How does a small antibody domain grip a surface crowded with negative charge? The site considered here, on a Rieske domain-containing protein from Halobacteria, is rich in aspartate and glutamate, with a few basic and aromatic residues among them. A binder must find complementary surfaces without burying charges that lack partners.

Target (possibly one domain of the protein): MSTENRSNTGEAKHILCDDHDLWADEIRFFDVGGDKIMVWRDKEADLHAYTAMCPHQNRDLEETGERESFCGVHDDDKVMTCAAHSWEFDLETGEGLNPSGPELEEYEIGIEDEQIYVVMEDDGE

Starting nanobody: EVQLVESGGGLVQTGDSLRLSCAASGSISRYQNMAWFRQAPGKQRELVARVNYEGRTDYADFAKVRFTISRDTAKQTVYLQMSSLRPEDTAVYYCAVLGGYPDYWGQGTQVTVSS

In silico complex, binder last:
């Protein structure tokens, strides 16, 4: 739930789910205040959060995303490819891989009281 | 290291029920999941269902109505209750532990459903 008048610095913690609800090597998608977020727990159990919207034409990675490197030089386990135009992103960093260029916006993510949270700007700005 | 032992497979008739069991030895983290896959002759292995430590489940579309996965955490055992079995359910069913380095697989148990 966004609030237009409560933003101090523009950022707040948003609870996504219980810690145990996101499995290792799993990607989940969440709607947070009108923004769609892609969250990945890697095989080391570390959490990564990015926009779910591919910067090319704002395609929704829940619909177009694939865990496969078409360029063949990157580990399939660590690549997100937007199948609309075959742009590839590094899941560990959000950076564009091949072709290089635009990146996925990254969000701070953590665990508090057995719940996964993401830090995002409040829509009160 | 994790070792997995499946049991409960066999020959049954169309419409029967069957319960598969898979016992795990070794350490499984709270973030990993236990799963059942199946592979019919000439087909690729496909996910049937999976369950995590806290009991959250996911099912393949074909399994949502007729199959139930469950876990006994104290015994480190996962079950697949299969109801209203059909000849197309004939396959080798594999137990797995996923989400780590490496994934672990059982030897498989044959389920054959005759008409």
């Amino acid at each position: 739930m966004s609030t237009e008048n409560r933003s101090n610095t523009g950022e707040a913690k948003h609870i996504l789910c219980d810690d145990h609800d996101l499995w290792a090597d799993e990607i989940r998608f969440f709607d947070v205040g009108g923004d769609k977020i892609m969250v990945w727990r890697d095989k080391e159990a570390d959490l990564h959060a990015y926009t779910a919207m591919c910067p090319h034409q704002n395609r929704d990675l829940e619909e177009t995303g694939e865990r496969e490197s078409f360029c063949g030089v990157h580990d399939d386990d660590k690549v997100m490819t937007c199948a609309a135009h075959s742009w590839e992103f590094d899941l560990e960093t959000g950076e564009g891989l091949n072709p290089s260029g635009p990146e996925l916006e990254e969000y701070e993510i953590g665990i508090e009281d057995e719940q996964i949270y993401v830090v995002m700007e409040d829509d009160g700005e | 290291e994790v070792q997995l032992v499946e049991s409960g497979g066999g020959l049954v008739q169309t419409g029967d029920s069957l319960r598969l069991s898979c016992a795990a030895s070794g350490s499984i983290s709270r973030y990993q999941n236990m799963a059942w896959f199946r592979q019919a002759p000439g087909k690729q292995r496909e996910l049937v269902a999976r369950v995590n430590y806290e009991g959250r489940t996911d099912y393949a579309d074909f399994a949502k109505v007729r199959f139930t996965i469950s876990r006994d955490t104290a015994k480190q055992t996962v079950y697949l209750q299969m109801s209203s079995l059909r000849p197309e359910d004939t396959a080798v069913y594999y137990c797995a532990v996923l989400g780590g380095y490496p994934d672990y697989w059982g030897q498989g148990t044959q389920v054959t459903v005759s008409s």

All structures and outcomes here come from computed predictions of the interface, not from measurement. Residues are numbered sequentially along each chain, without an antibody numbering scheme. Mutations are always in the binder, and each mutant is compared with the baseline, the best design so far. The first baseline is the starting nanobody, which has no reliably modelled position on the target.

## Mutant 1

Problem: V51I lengthens a hydrophobic side chain in CDR2, and P102R adds positive charge to CDR3. What follows?

Solution: The pair is predicted to be neutral and is not kept. Neither version docks convincingly, so there are no dependable contacts to compare.

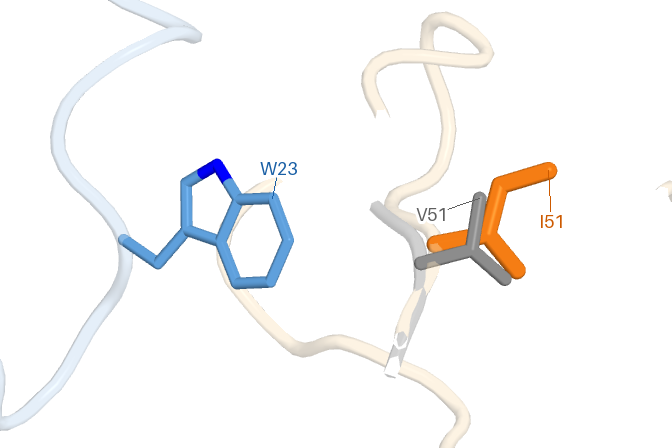
V51I near target W23, with the old side chain in gray, the new one in orange and target residues in blue, as in all close-ups. Throughout, dashed lines are the polar contacts of just the one model drawn; only those that persist from model to model count as bonds in the text.

## Mutant 2

Problem: R50F trades a CDR2 charge for a ring, while Y101R does the reverse in CDR3. How does the exchange fare?

Solution: It ranks lower and is dropped. The binding mode remains undefined, so contacts cannot explain the decline.

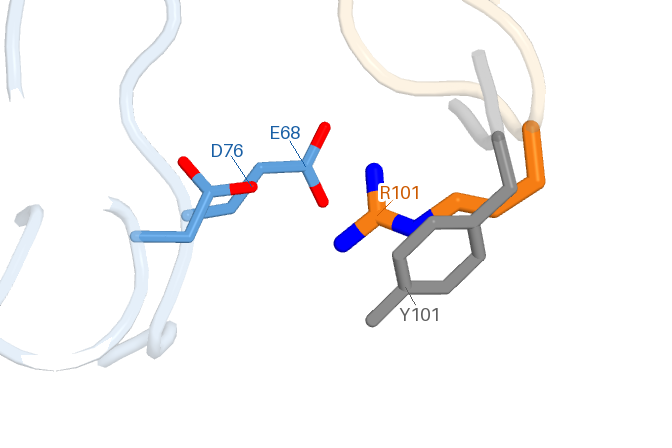
Y101R with target E68 and D76, the old binder laid onto the new pose.

## Mutant 3

Problem: What happens when N52D and G99D place carboxylates in CDR2 and CDR3?

Solution: Predicted affinity decreases, and the baseline stands. Repulsion from the acidic target is plausible, but no trustworthy pose supports that inference.

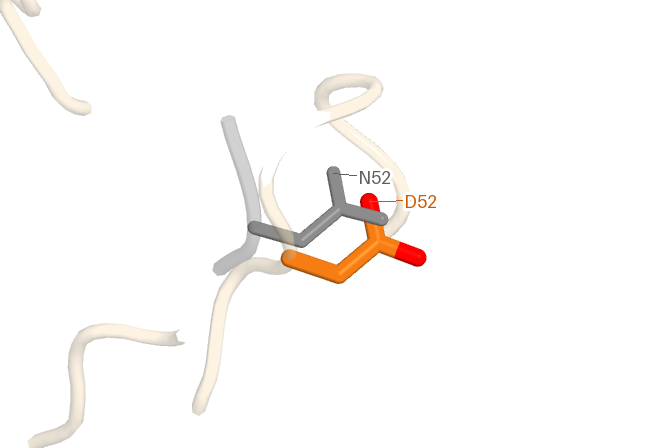
N52D, the old binder laid onto the new pose, with no target residue close enough to draw.

## Mutant 4

Problem: N52S shortens a polar CDR2 side chain, and Y101W enlarges a CDR3 ring. How does this mutant rank?

Solution: It ranks worse and is set aside. Its placement is again too uncertain to reveal why.

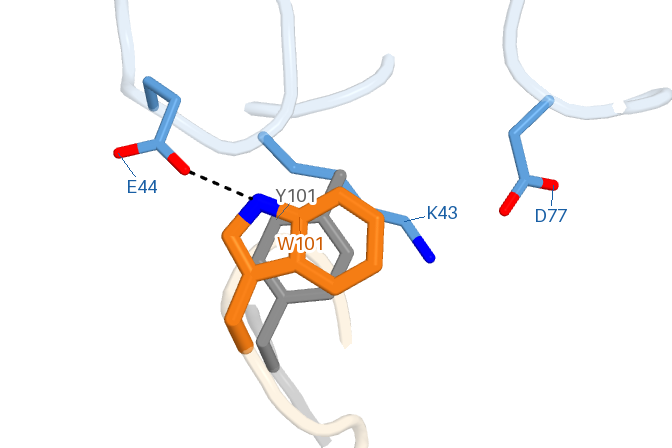
Y101W with target K43, E44 and D77.

## Mutant 5

Problem: N52G removes that CDR2 side chain entirely, again alongside Y101W. What is the result?

Solution: This mutant ranks far higher and becomes the baseline, carrying both mutations forward. A credible pose emerges, with binder G52 grazing target W23 and binder W101 resting against target K43, whose long aliphatic stem suits an indole ring.

Mutant 4 differs only in having serine at 52, so glycine makes the difference between the two. It may leave room for target W23 or permit a loop shape that serine disfavors. The separate contribution of W101 is unknown.

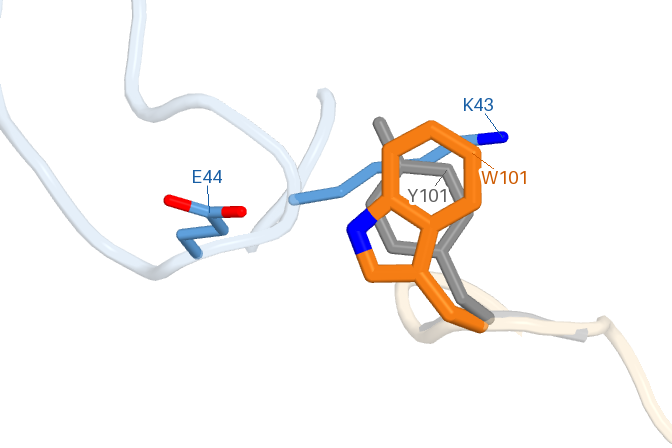
Y101W with target K43 and E44.

## Mutant 6

Problem: Y31L replaces a CDR1 ring with a branched chain, and R50Y introduces a ring in CDR2. What is their effect?

Solution: They are predicted to destabilize the complex greatly and are discarded. In the baseline, binder Y31 hydrogen-bonds to target D19, lies against D19, R41 and A45, and forms a backbone-to-backbone hydrogen bond with A24. Binder R50 leans on target W23. The mutant has no dependable pose, perhaps because leucine lacks a polar tip and tyrosine lacks arginine's flexibility.

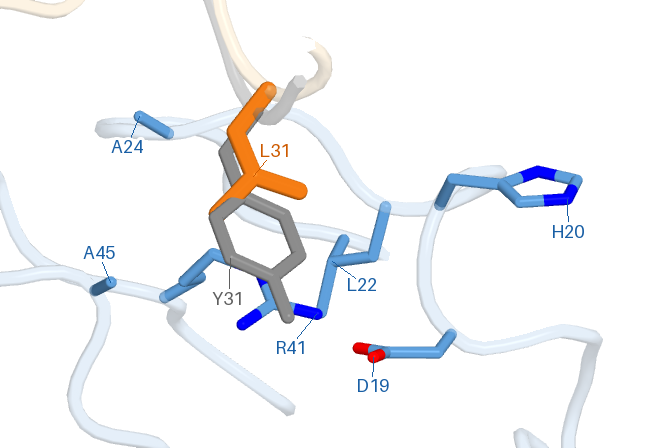
Y31L with target D19, H20, L22, A24, R41 and A45.

## Mutant 7

Problem: How does the binder respond to more hydrophobic surface from N33L in CDR1 and G52Y in CDR2?

Solution: Predicted affinity falls sharply, so neither is kept. Binder N33 sits against target W23 in the baseline, with G52 just reaching the same ring. The defined pose disappears, possibly because tyrosine crowds the space glycine leaves open, though leucine may also interfere.

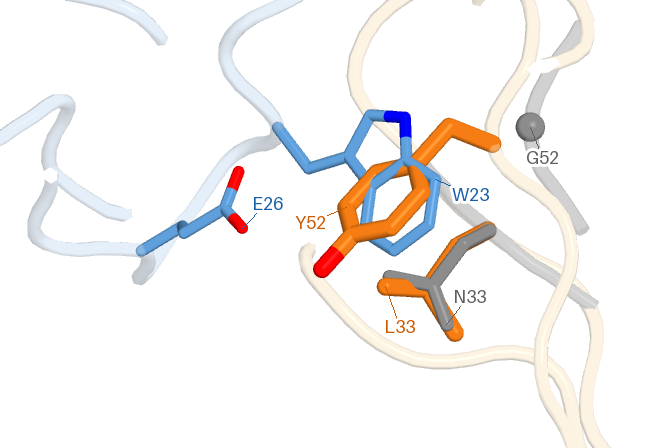
N33L and G52Y with target W23 and E26, laid onto the earlier design's pose.

## Mutant 8

Problem: R30V in CDR1 and D58T in CDR2 replace opposite charges with small, branched side chains. How do they fare?

Solution: The pair is predicted to be beneficial, and both join the baseline. Binder R30 has no steady partner, whereas V30 nestles against target H20. T58 keeps the contact that D58 makes with target W23. Elsewhere, binder Y31 gains contact with target H20, binder E54 gains a hydrogen bond to it, and binder R56 meets target R28.

Valine probably offers a compact surface to the histidine ring, while threonine removes a negative charge near an acidic site. Neither can be credited alone.

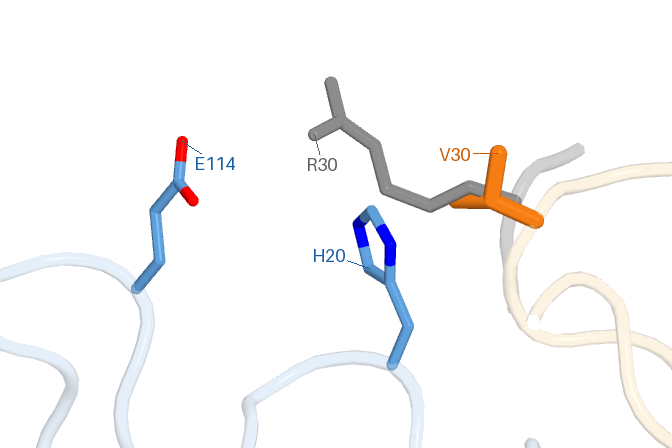
R30V with target H20 and E114.

## Mutant 9

Problem: Y31F removes a CDR1 hydroxyl, and R50D reverses a CDR2 charge. What is predicted?

Solution: The mutant ranks far worse and is rejected, with no reliable docking. Phenylalanine cannot reproduce the side-chain hydrogen bond from binder Y31 to target D19. Aspartate replaces the arginine beside target W23 with a short, negative group. Either change could account for the loss.

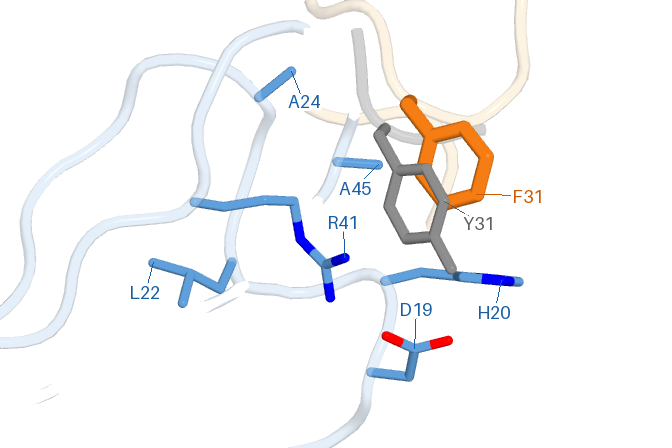
Y31F with target D19, H20, L22, A24, R41 and A45, laid onto the earlier design's pose.

## Mutant 10

Problem: Do G52K and E54V, which make CDR2 more positive, help or hinder?

Solution: They are predicted to be strongly deleterious, and the baseline holds. Binder E54 lies near the like charges of target D18 and D21, but it also touches and hydrogen-bonds to H20. Valine cannot make that bond, and lysine may crowd target W23. Despite the seemingly suitable charge, the binder no longer settles into a clear position.

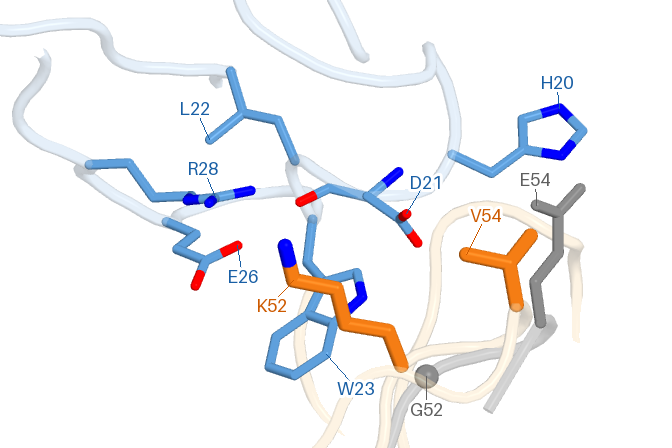
E54V and G52K with target H20, D21, L22, W23, E26 and R28, laid onto the earlier design's pose.

## Mutant 11

Problem: Within CDR3, G99F adds a ring and W101Y restores the original tyrosine. Where does this rank?

Solution: It ranks much lower and is not retained. In the baseline, binder G99 skims target A24, D25 and K43, while W101 lies along K43. The pose becomes uncertain, perhaps because phenylalanine needs too much room or tyrosine covers the lysine less well.

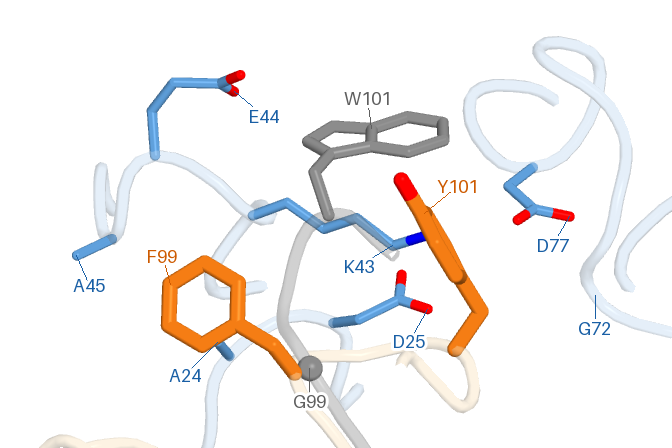
G99F and W101Y with target A24, D25, K43 and neighbors, laid onto the earlier design's pose.

## Mutant 12

Problem: What do the larger side chains of V51Y in CDR2 and G99R in CDR3 bring?

Solution: Predicted affinity drops steeply, and both are dropped. Binder V51 only brushes target W23, and G99 only brushes target A24, D25 and K43. Arginine could in principle pair with D25, but no credible complex forms in the model. Light contact need not mean spare room.

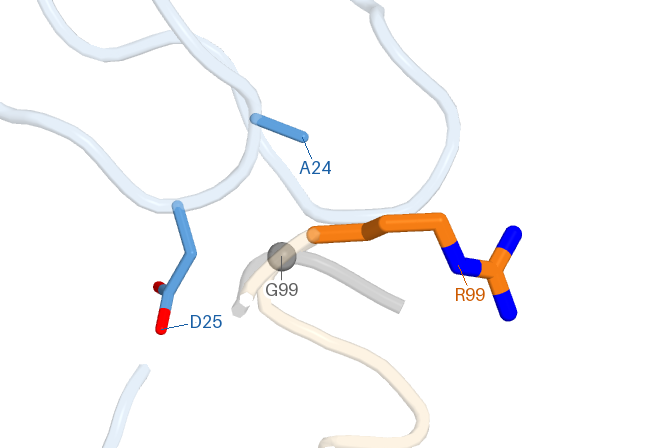
G99R with target A24 and D25, laid onto the earlier design's pose.

## Mutant 13

Problem: Y31H gives CDR1 a smaller polar ring, and R50T shortens a CDR2 side chain. What is the outcome?

Solution: The mutant ranks far lower and is discarded, although its pose survives. Binder H31 keeps the hydrogen bonds to target D19 and the A24 backbone and adds one to R41, but no longer reaches A45. Binder T50 still meets target W23, while binder R56 loses its packing against target D21. Smaller side chains may fill the interface less well, but these modest changes do not fully explain so large a fall.

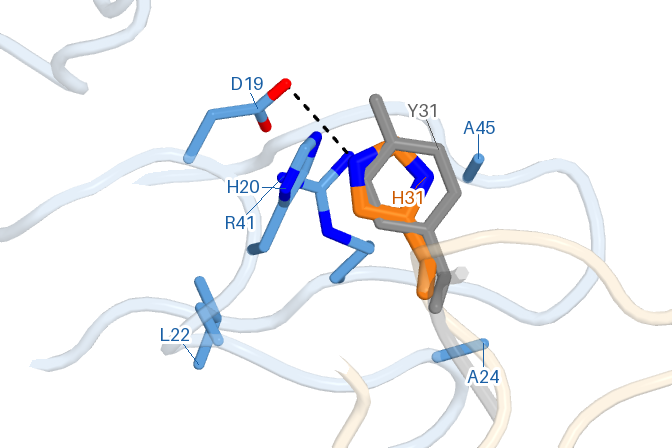
Y31H with target D19, H20, L22, A24, R41 and A45.

## Mutant 14

Problem: T58A trims CDR2, and G99S adds a small side chain to CDR3. How does the complex respond?

Solution: The pair is predicted to destabilize it, so the baseline is unchanged. Binder A58 only grazes target W23, where threonine sits snugly, and S99 keeps glycine's light contacts. Binder Y31 gains packing against target A24, and binder G100 gains a backbone hydrogen bond to it, but W101 loses its hold on target K43. The weakened contacts with W23 and K43 plausibly outweigh the gains.

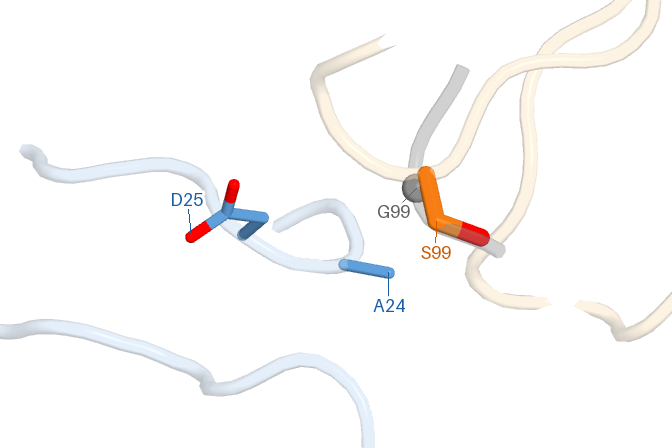
G99S with target A24 and D25.

## Mutant 15

Problem: What comes of combining Y31D in CDR1 with R56Y in CDR2?

Solution: Predicted affinity decreases greatly, and neither is adopted. In the baseline, binder R56 forms a salt bridge with target E26, hydrogen-bonds to the D21 backbone and lies against D21, W23 and R28, despite sharing R28's charge. Tyrosine cannot form that salt bridge, and aspartate at 31 would face target D19 with like charge. Either may explain why docking becomes unreliable.

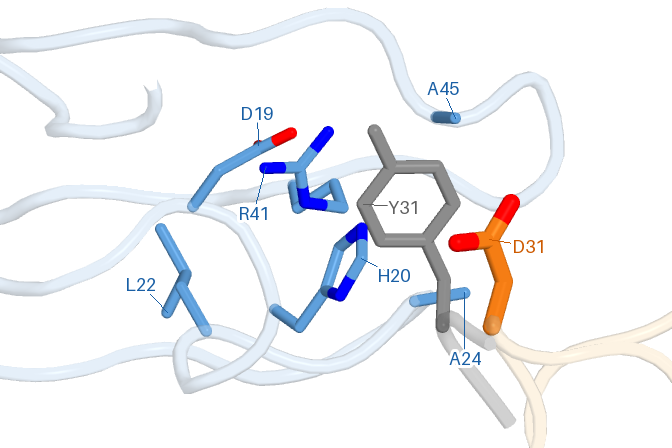
Y31D with target D19, H20, L22, A24, R41 and A45, laid onto the earlier design's pose.

## Mutant 16

Problem: Y31S keeps a CDR1 hydroxyl without its ring, and G52D adds an acid to CDR2. How do they rank?

Solution: They rank far worse and are left behind, with no well-defined pose. Serine is probably too short to span target D19, H20, R41 and A45 as tyrosine does, and aspartate brings bulk and charge beside target W23.

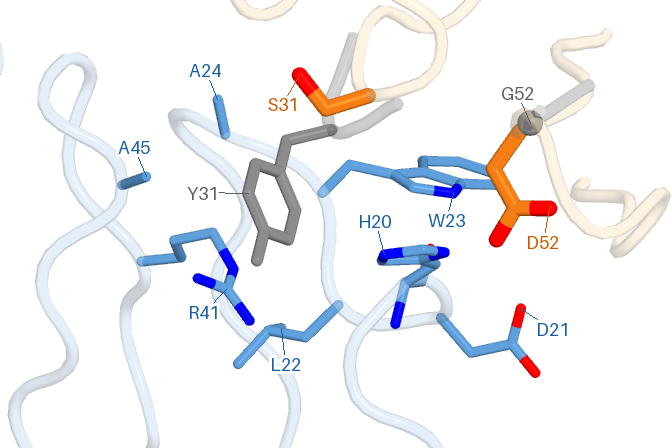
Y31S and G52D with target H20, W23, R41 and neighbors, laid onto the earlier design's pose.

## The resulting design

The best design is mutant 8, carrying R30V, N52G, D58T and Y101W. It ranks far above the start, and its predicted interface is moderately confident.

Final nanobody: EVQLVESGGGLVQTGDSLRLSCAASGSISVYQNMAWFRQAPGKQRELVARVGYEGRTTYADFAKVRFTISRDTAKQTVYLQMSSLRPEDTAVYYCAVLGGWPDYWGQGTQVTVSS

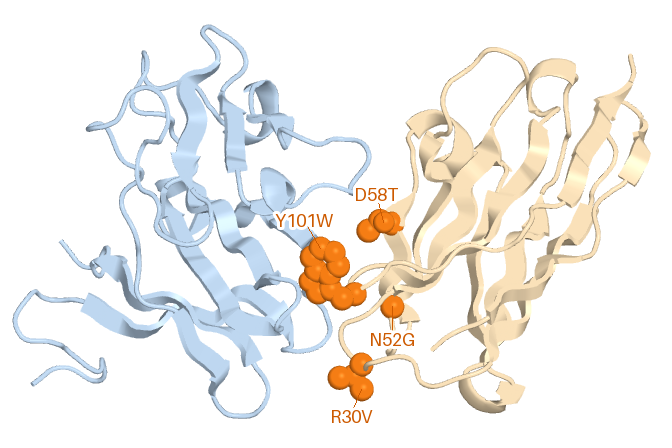
The final complex, with the target pale blue, the binder pale orange and side chains that differ from the start as orange spheres.

## What this target wants

The predictions favor a close fit around target W23, supplied by binder N33, R50, R56 and T58, with glycine at 52. Around target H20, they favor a compact hydrophobic residue such as V30 and a hydrogen-bond partner such as E54. Binder Y31 offers a long, polar-tipped ring to target D19, H20, R41 and A45. Binder R56 supplies positive charge to target E26, and W101 presents a broad aromatic face to target K43.

The predictions disfavor side chains at binder positions 52 and 99, replacements for Y31 or R50, and trimming T58. Added positive charge is no general remedy for this acidic surface. Because mutations come in pairs, these preferences are inferences, and the best supported is glycine over serine at 52.